# An antibody Fv against an XRE family regulator

The target is an XRE family transcriptional regulator from Eubacteriales, possibly one domain of it.

Target sequence: MGRRINEKNAKKHKVNICGEWIKYVRTGHYDKYHPKISQDTLIARLQTRGLMMKRSSLSRIETGCRALTDLEVVYFAEALRVPVTFLYEGTNKQMPKTEDLSSMVAERDEKELE

Starting Fv: VH: EVQLVESGGGLVKPGGSLKLSCTASGFTKPPPVMSWVRQTPEKRLEWVAFINTEVNFIYYPDTVKGRFTISRDNAENTLYLQMSSLKSEDTAIYYCARRRSPLLDYWGLGTTLTVSS VL: DIQMTQSPSSLSASLGGRVTITCKASQDIYKEVAWYQHKPGKGPRLLIHYASRLRPGIPSRFSGSGSGRDYSFSISNLEPEDVATYYCLQYDQGYSFGAGTKLELK

This is the structural model for those sequences.
């Protein structure tokens, strides 16, 4: 079970670390008080809170293929009703170490930064 | 100061089409997130659609998905609701409302749609 | 979808009196509830949000409370202008309205 960034996932080109924990909570694995909800339900919670999101974007976030901003992580934590730190730490409440992140840090396209 | 005025309601036969308009004034820029909400003859309020400022997020409940289209013209401060395949269940007073997330904090006066034979 | 069960459907009260309207959500909505006043020929008017927070300019004789699934709205010192239909709205996920409560004065 994922206690921190999975080492297998560190070998794939991922651009976020919170997406797998977002999916973990959404699919009902956090605790008995957080039952599984659909992506559409999560999108509805986000949209009423002011974060507009398409289902395709949510799918890409959950698979690590779309970057997350720090602001977006706060919206997810509120909509999922979990601490922000859980979305970084995972089920063991252990923060990722920089050594586990080194292969996941992707250089951003310079055009995207403009 | 803030005003929302709906127009375009009327009597339509089942299967027909109608386009509602909502003109906004008194808002500061940028143009707000907007919604359509309807009140049935039984006095129930039902959310119908919303559209964000950039027109890149549009959302409908299943009851109207595929039949209703929300759109906006930000230059004219006007919101639209195109309704097709109308059913008697669509009879209602239709309101436009501003969303200041999460709240629907300003509403228009409403325009009445009646769908009957 | 979240269902909001509002009661009563109608009520009558005396001028200067107090009334209470309730809404029960089908699941926890974490105080994400608003209360509206609606008069014929006008749009709904937002009175209260986040269960208990009054909108600026709304008289303090309007109040709200609750948590979890159970929420209440009260009007004290009833005045003639309070004759209206009142609605709760959950805004935790999407928007779901209660069926409304028609208030009349005796």
């Amino acid at each position: 079970m994922g206690r921190r960034i999975n080492e297998k996932n560190a070998k794939k080109h991922k651009v976020n670390i919170c997406g797998e924990w977002i999916k973990y909570v959404r699919t009902g694995h956090y605790d008995k008080y957080h039952p599984k909800i659909s992506q559409d339900t999560l999108i509805a919670r986000l949209q009423t809170r002011g974060l507009m999101m398409k289902r395709s974007s949510l799918s890409r976030i959950e698979t690590g293929c779309r970057a997350l901003t720090d602001l977006e992580v706060v919206y997810f934590a509120e909509a999922l009703r979990v601490p922000v730190t859980f979305l970084y730490e995972g089920t063991n409440k252990q923060m990722p170490k920089t050594e586990d992140l080194s292969s996941m840090v992707a250089e951003r396209d310079e055009k995207e930064l403009e | 100061e803030v005003q929302l005025v709906e127009s375009g309601g009327g009597l339509v036969k089942p299967g027909g089409s109608l386009k509602l308009s909502c003109t906004a004034s008194g808002f500061t820029k940028p143009p707000p997130v907007m919604s359509w909400v309807r009140q049935t003859p039984e006095k129930r309020l039902e959310w119908v659609a919303f559209i964000n400022t950039e027109v890149n997020f549009i959302y409908y409940p299943d009851t109207v998905k595929g039949r209703f289209t929300i759109s906006r013209d930000n230059a004219e401060n006007t919101l639209y609701l195109q309704m097709s395949s109308l059913k008697s269940e669509d009879t209602a007073i239709y309101y436009c409302a501003r969303r200041r997330s999460p709240l629907l904090d300003y509403w228009g006066l409403g325009t009445t749609l009646t769908v009957s034979s | 979808d979240i269902q909001m069960t509002q009661s009563p459907s109608s009520l009558s009260a005396s001028l200067g009196g107090r009334v209470t309207i309730t809404c029960k959500a089908s699941q926890d909505i974490y105080k994400e509830v608003a209360w509206y006043q609606h008069k014929p020929g006008k749009g709904p008017r937002l009175l209260i949000h986040y269960a208990s927070r009054l909108r600026p300019g709304i008289p303090s004789r309007f109040s709200g409370s609750g948590s979890g699934r159970d929420y209440s709205f009260s009007i004290s010192n009833l005045e003639p202008e309070d004759v209206a239909t009142y609605y709760c709205l959950q805004y935790d996920q999407g928007y779901s309205f209660g069926a409304g409560t028609k208030l009349e004065l005796k």

The target's site combines helical residues, including Arg45, Gln47, Thr48, Arg49 and Tyr75, with loop residues, including Gly50 to Met52 and Arg81. Numbering runs sequentially along each chain, without an antibody scheme. All structures and binding outcomes here are computed predictions, not measurements. Each step modifies the parent sequence, the best design so far.

## CDR-H2 and the Met52 loop

For binding to the target, heavy-chain p.Lys29Phe with p.Phe57Ser is predicted to be beneficial. Position 29 makes no steady contact either way. Phe57 lies against target Met52 to Lys54, whereas the small Ser57 sits against Leu51 and Met52 and hydrogen-bonds to the Met52 backbone. The pose shifts, bringing heavy-chain Phe50 and Asn52 onto target Gly50, at the cost of polar contacts with Gln47 and Arg49. Both substitutions enter the parent sequence.

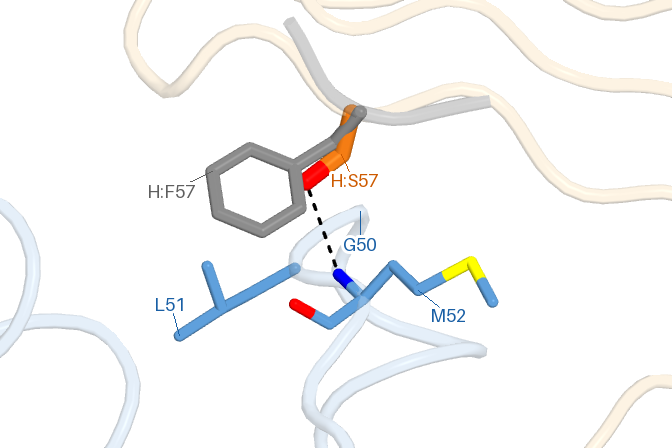
Heavy-chain p.Phe57Ser beside target Gly50, Leu51 and Met52, with the old binder overlaid on the new pose (old side chain gray, new orange, target blue). The close-ups each come from a single predicted structure, whose polar contacts are dashed; the text follows the consensus of the predictions, so the two can differ.

The predicted verdict on heavy-chain p.Ser57Ile with p.Pro102Gln is much worse binding. No reliable pose emerges. Isoleucine lacks serine's hydrogen-bonding hydroxyl, and replacing Pro102, which grazes target Thr48 and Arg49, may loosen CDR-H3.

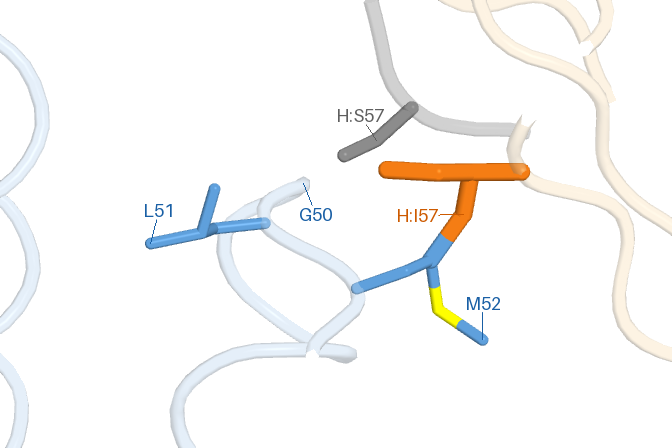
Heavy-chain p.Ser57Ile near target Gly50, Leu51 and Met52.

## The Arg81 flank and the Met52 loop

Once light-chain p.Ile29Tyr, p.Tyr30Asp and p.Gln93Trp are made, the binder is expected to grip far more loosely than the parent sequence. Its placement becomes uncertain. In the parent, Ile29 brushes target Arg81, Tyr30 rests on it, and Gln93 lies along Thr41, Ala44 and Arg45. Losing the ring at 30 or crowding the helix with tryptophan could each be responsible.

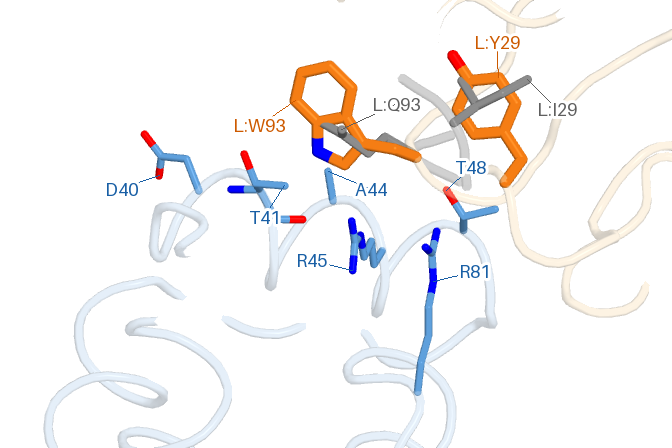
Light-chain p.Gln93Trp and p.Ile29Tyr with target Thr41, Ala44, Arg45 and Arg81.

Heavy-chain p.Ser57Asp and p.Tyr59Leu modify the binder next, and its predicted affinity falls. The complex is not modeled with confidence. Aspartate would put a charge beside target Leu51 and Met52, while leucine removes the ring covering Gln47 and Met52.

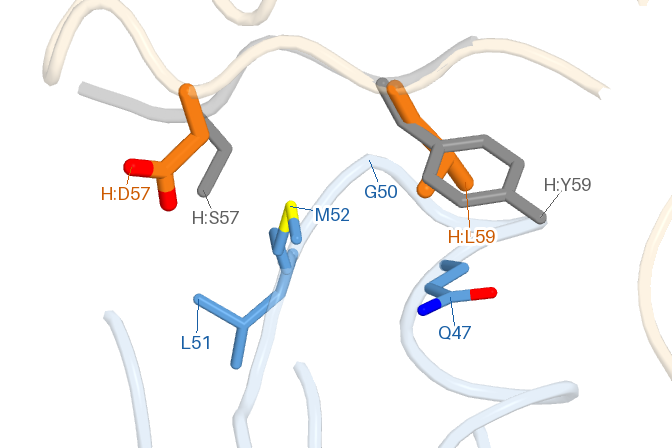
Heavy-chain p.Tyr59Leu and p.Ser57Asp on the parent's pose, near target Gln47 and Met52.

Heavy-chain p.Ser101Asp with light-chain p.Tyr30Glu is predicted to be strongly detrimental. The pose is unresolved. Ser101 lies just within reach of target Glu78, which might repel aspartate. An acid at 30 has now twice accompanied a large loss, suggesting that target Arg81 is better served there by an aromatic face than by an opposite charge.

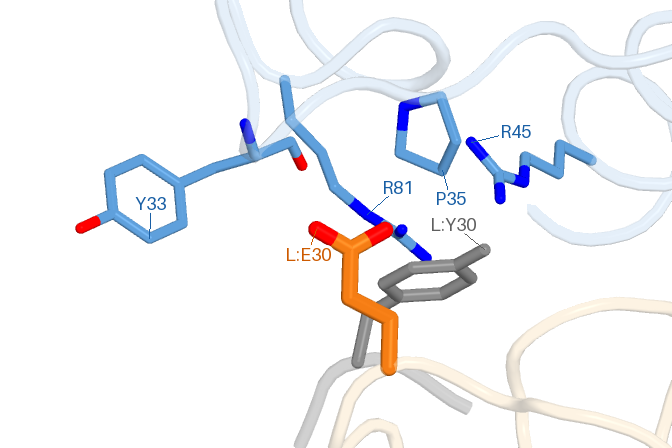
Light-chain p.Tyr30Glu with target Tyr33, Pro35, Arg45 and Arg81.

For heavy-chain p.Ser57Ala with light-chain p.Gly94Ala, the computed verdict is greatly worsened binding. Even these small changes leave no dependable pose. Ala57 cannot make serine's bond to target Met52, and a methyl at 94 may disturb the backbone that hydrogen-bonds to target Thr48.

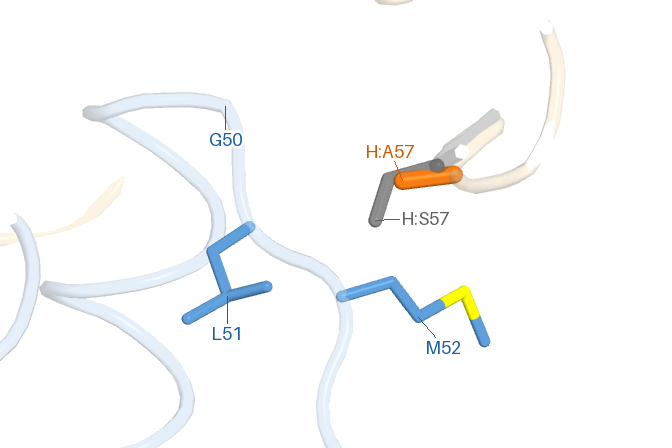
Heavy-chain p.Ser57Ala on the parent's pose, beside target Gly50, Leu51 and Met52.

## Around Tyr75, Arg49 and Thr48

With heavy-chain p.Asn52Trp and p.Glu54Tyr, the binder is expected to hold the target far more loosely. Its position is poorly defined. Both original residues hydrogen-bond to target Tyr75, and Asn52 also bonds to the Gly50 backbone. Two large rings probably cannot fit this close polar network.

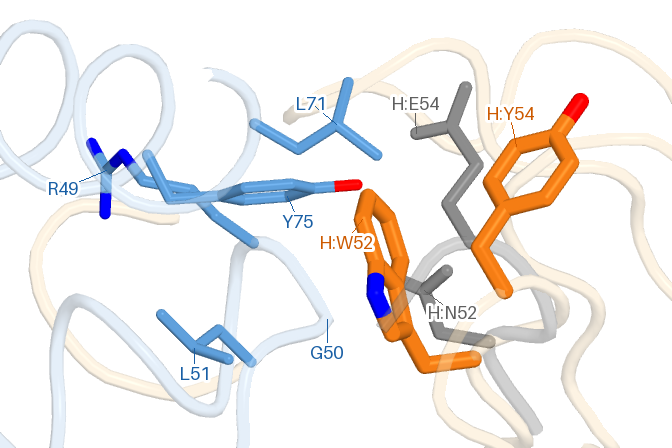
Heavy-chain p.Asn52Trp and p.Glu54Tyr on the parent's pose, near target Gly50, Leu71 and Tyr75.

Through heavy-chain p.Tyr59His and light-chain p.Glu32Asp and p.Asp92Thr, the binder's predicted affinity falls. No trustworthy pose results. In the parent, Glu32 forms salt bridges with target Arg49 and Arg81, and Asp92 with Arg45 and Arg81. Shortening one acid while removing the other may leave these arginines underpaired, though histidine also offers Gln47 and Met52 a smaller ring.

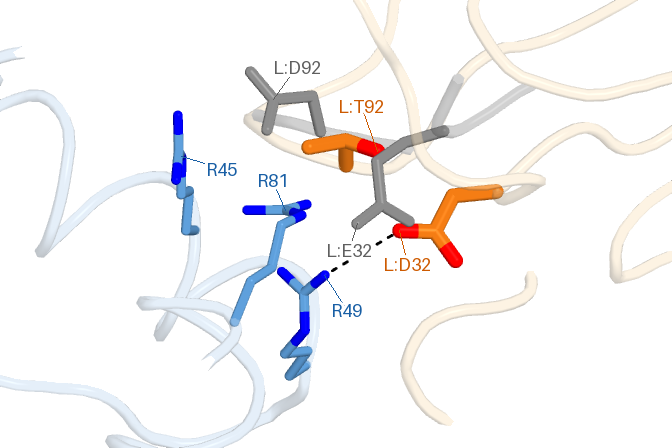
Light-chain p.Asp92Thr and p.Glu32Asp with target Arg45, Arg49 and Arg81.

For binding, heavy-chain p.Phe50Tyr with p.Val55Met is predicted to be detrimental. The modeled arrangement is doubtful. Phe50 contacts target Gln47 and Gly50, and Val55 nestles among Leu51, Leu71 and Tyr75. Both replacements are larger, so room may be limited.

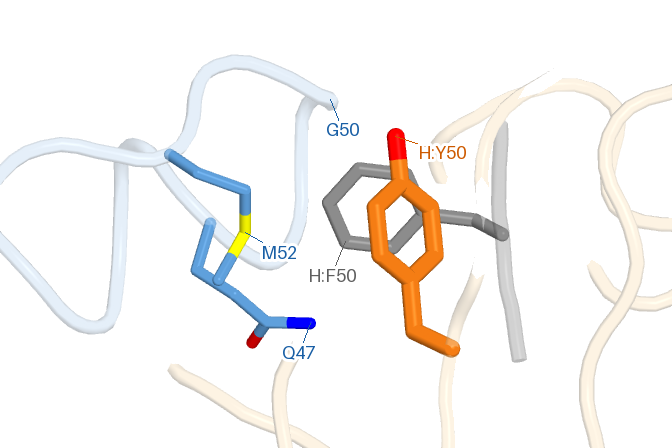
Heavy-chain p.Phe50Tyr with target Gln47, Gly50 and Met52.

The verdict on heavy-chain p.Pro102Leu with light-chain p.Tyr95Val is a large predicted loss. The binder finds no convincing placement. Valine removes a ring lying on target Thr48. Pro102 makes only glancing contact, so any contribution probably comes through loop shape.

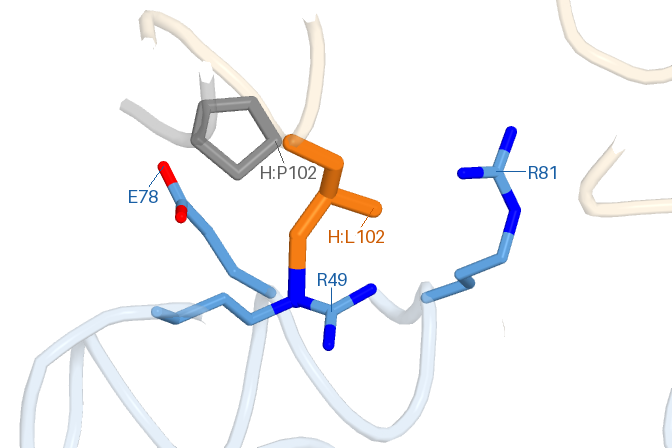
Heavy-chain p.Pro102Leu with target Arg49, Glu78 and Arg81.

## The CDR3 loops and the Arg45 helix

Once heavy-chain p.Ile58Val and light-chain p.Asp92Gln are made, the binder is expected to grip far more tightly than the parent sequence. Position 58 only skims target Met52 in either form. Gln92 trades aspartate's salt bridges for packing and a hydrogen bond with target Arg45, keeping its backbone bond to Arg49. Light-chain Gln93 also gains a bond to Arg45, while Glu32 loses its bridge to Arg81. The longer, neutral amide may fit Arg45 better, although its effect is not isolated. Both substitutions are carried forward.

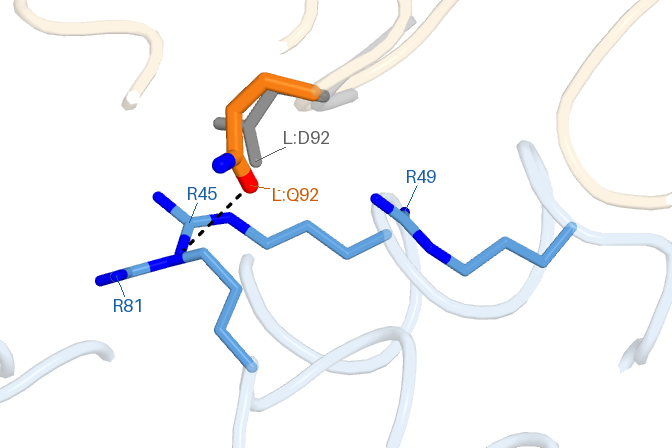
Light-chain p.Asp92Gln with target Arg45, Arg49 and Arg81, the old binder overlaid on the new pose.

The binder is next modified through heavy-chain p.Arg99Gln and light-chain p.Gly94Glu, and its predicted affinity falls. Arg99 bonds to the backbone of target Thr48 and Arg49, but the shorter glutamine reaches only Thr48. Position 94 moves its backbone bond from Thr48 to Ala44. New contacts appear elsewhere, but apparently do not offset losses that include the light-chain Gln93 bond to target Arg45.

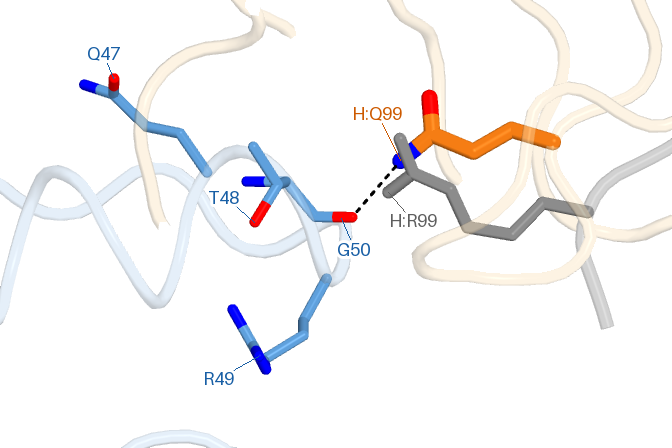
Heavy-chain p.Arg99Gln with target Gln47, Thr48, Arg49 and Gly50.

Heavy-chain p.Tyr59Asn and p.Ser101Gly with light-chain p.Tyr95His are together predicted to be beneficial. Asn59 keeps tyrosine's contacts with target Gln47 and Met52 and adds a hydrogen bond to Gln47. Gly101 gives up a bond to target Glu78, while heavy-chain Pro102 settles onto Arg49. His95 retains only slight contact with target Thr48, so tyrosine there seems dispensable. All three join the parent sequence, with the credit undivided.

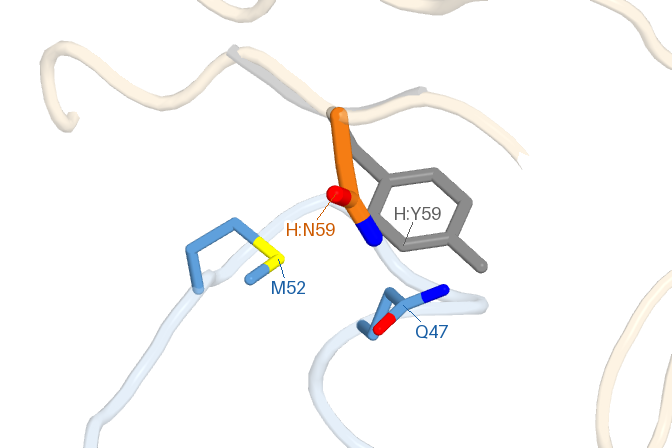
Heavy-chain p.Tyr59Asn with target Gln47 and Met52.

## CDR-H2 from Met52 to Leu71

The computed verdict on heavy-chain p.Ser57Ile with p.Gly101Thr is sharply worsened binding. The pose cannot be established. Isoleucine again removes the hydroxyl that bonds to target Met52, and branched threonine may crowd Thr48 and Arg49, which glycine just touches.

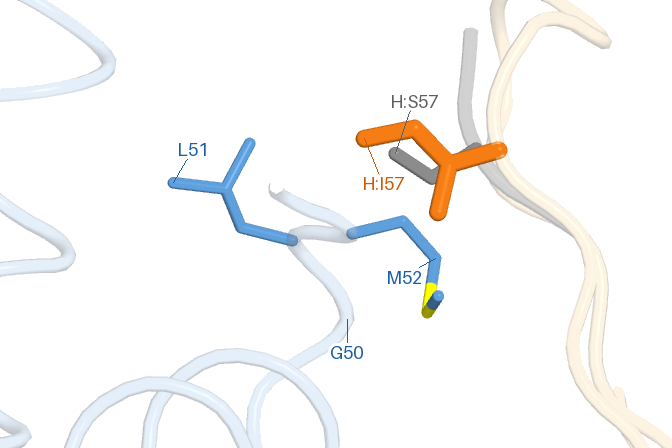
Heavy-chain p.Ser57Ile on the parent's pose, near target Gly50, Leu51 and Met52.

With heavy-chain p.Thr53Gly and p.Glu54Leu plus light-chain p.Arg53Thr, the binder is expected to grip more loosely than the parent sequence. Neither position 53 makes steady contact. Leu54 loses glutamate's hydrogen bond to target Tyr75 and scarcely meets Leu71. Added packing by heavy-chain Val55 and Ser57 apparently does not compensate.

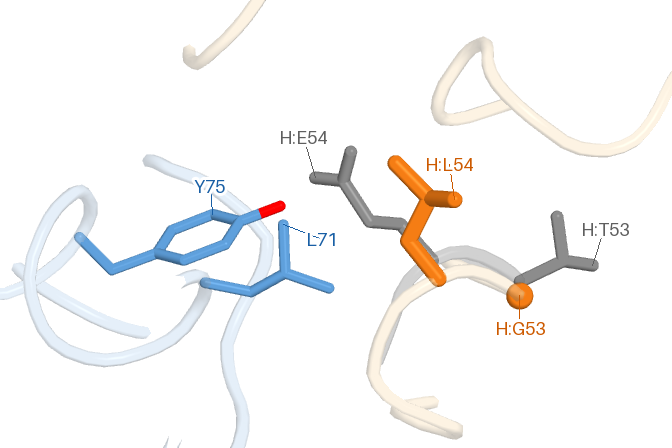
Heavy-chain p.Glu54Leu and p.Thr53Gly with target Leu71 and Tyr75.

## The whole interface

The best design carries heavy-chain p.Lys29Phe, p.Phe57Ser, p.Ile58Val, p.Tyr59Asn and p.Ser101Gly, with light-chain p.Asp92Gln and p.Tyr95His. Its interface is confidently modeled, and its predicted binding far exceeds that of the starting Fv.

Final Fv: VH: EVQLVESGGGLVKPGGSLKLSCTASGFTFPPPVMSWVRQTPEKRLEWVAFINTEVNSVNYPDTVKGRFTISRDNAENTLYLQMSSLKSEDTAIYYCARRRGPLLDYWGLGTTLTVSS VL: DIQMTQSPSSLSASLGGRVTITCKASQDIYKEVAWYQHKPGKGPRLLIHYASRLRPGIPSRFSGSGSGRDYSFSISNLEPEDVATYYCLQYQQGHSFGAGTKLELK

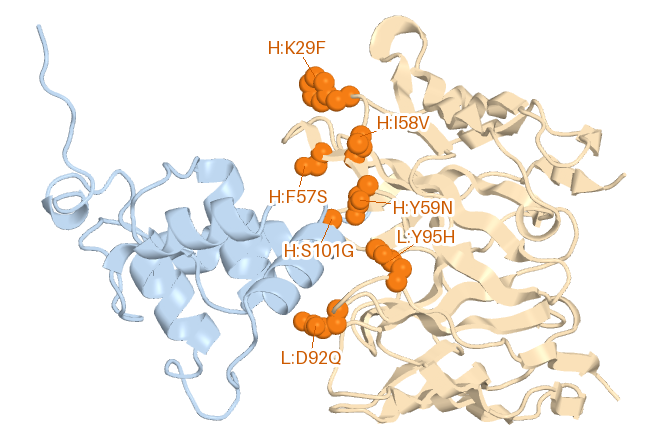
The final complex, with the target pale blue, the binder pale orange and changed side chains as orange spheres.

Because substitutions always come in groups, preferences at single positions are inferences. On the heavy chain, the predictions favor compact hydrogen-bonding residues: Ser57 at the target's Met52 backbone, Asn59 at Gln47, and Asn52 with Glu54 at Tyr75. Phe50 and Val55 supply nonpolar packing against the target's Gly50 to Met52 loop, while long Arg99 and rigid Pro102, beside a small Gly101, meet Thr48 and Arg49.

On the light chain, they favor Gln92 and Gln93 against target Arg45, Gly94 at Thr48, acidic Glu32 at Arg49 and aromatic Tyr30 on Arg81. They argue against losing the heavy-chain Ser57 hydroxyl, adding bulk at heavy-chain 50, 52 or 55, giving light-chain 94 a side chain, or assuming that every target arginine needs an acidic partner.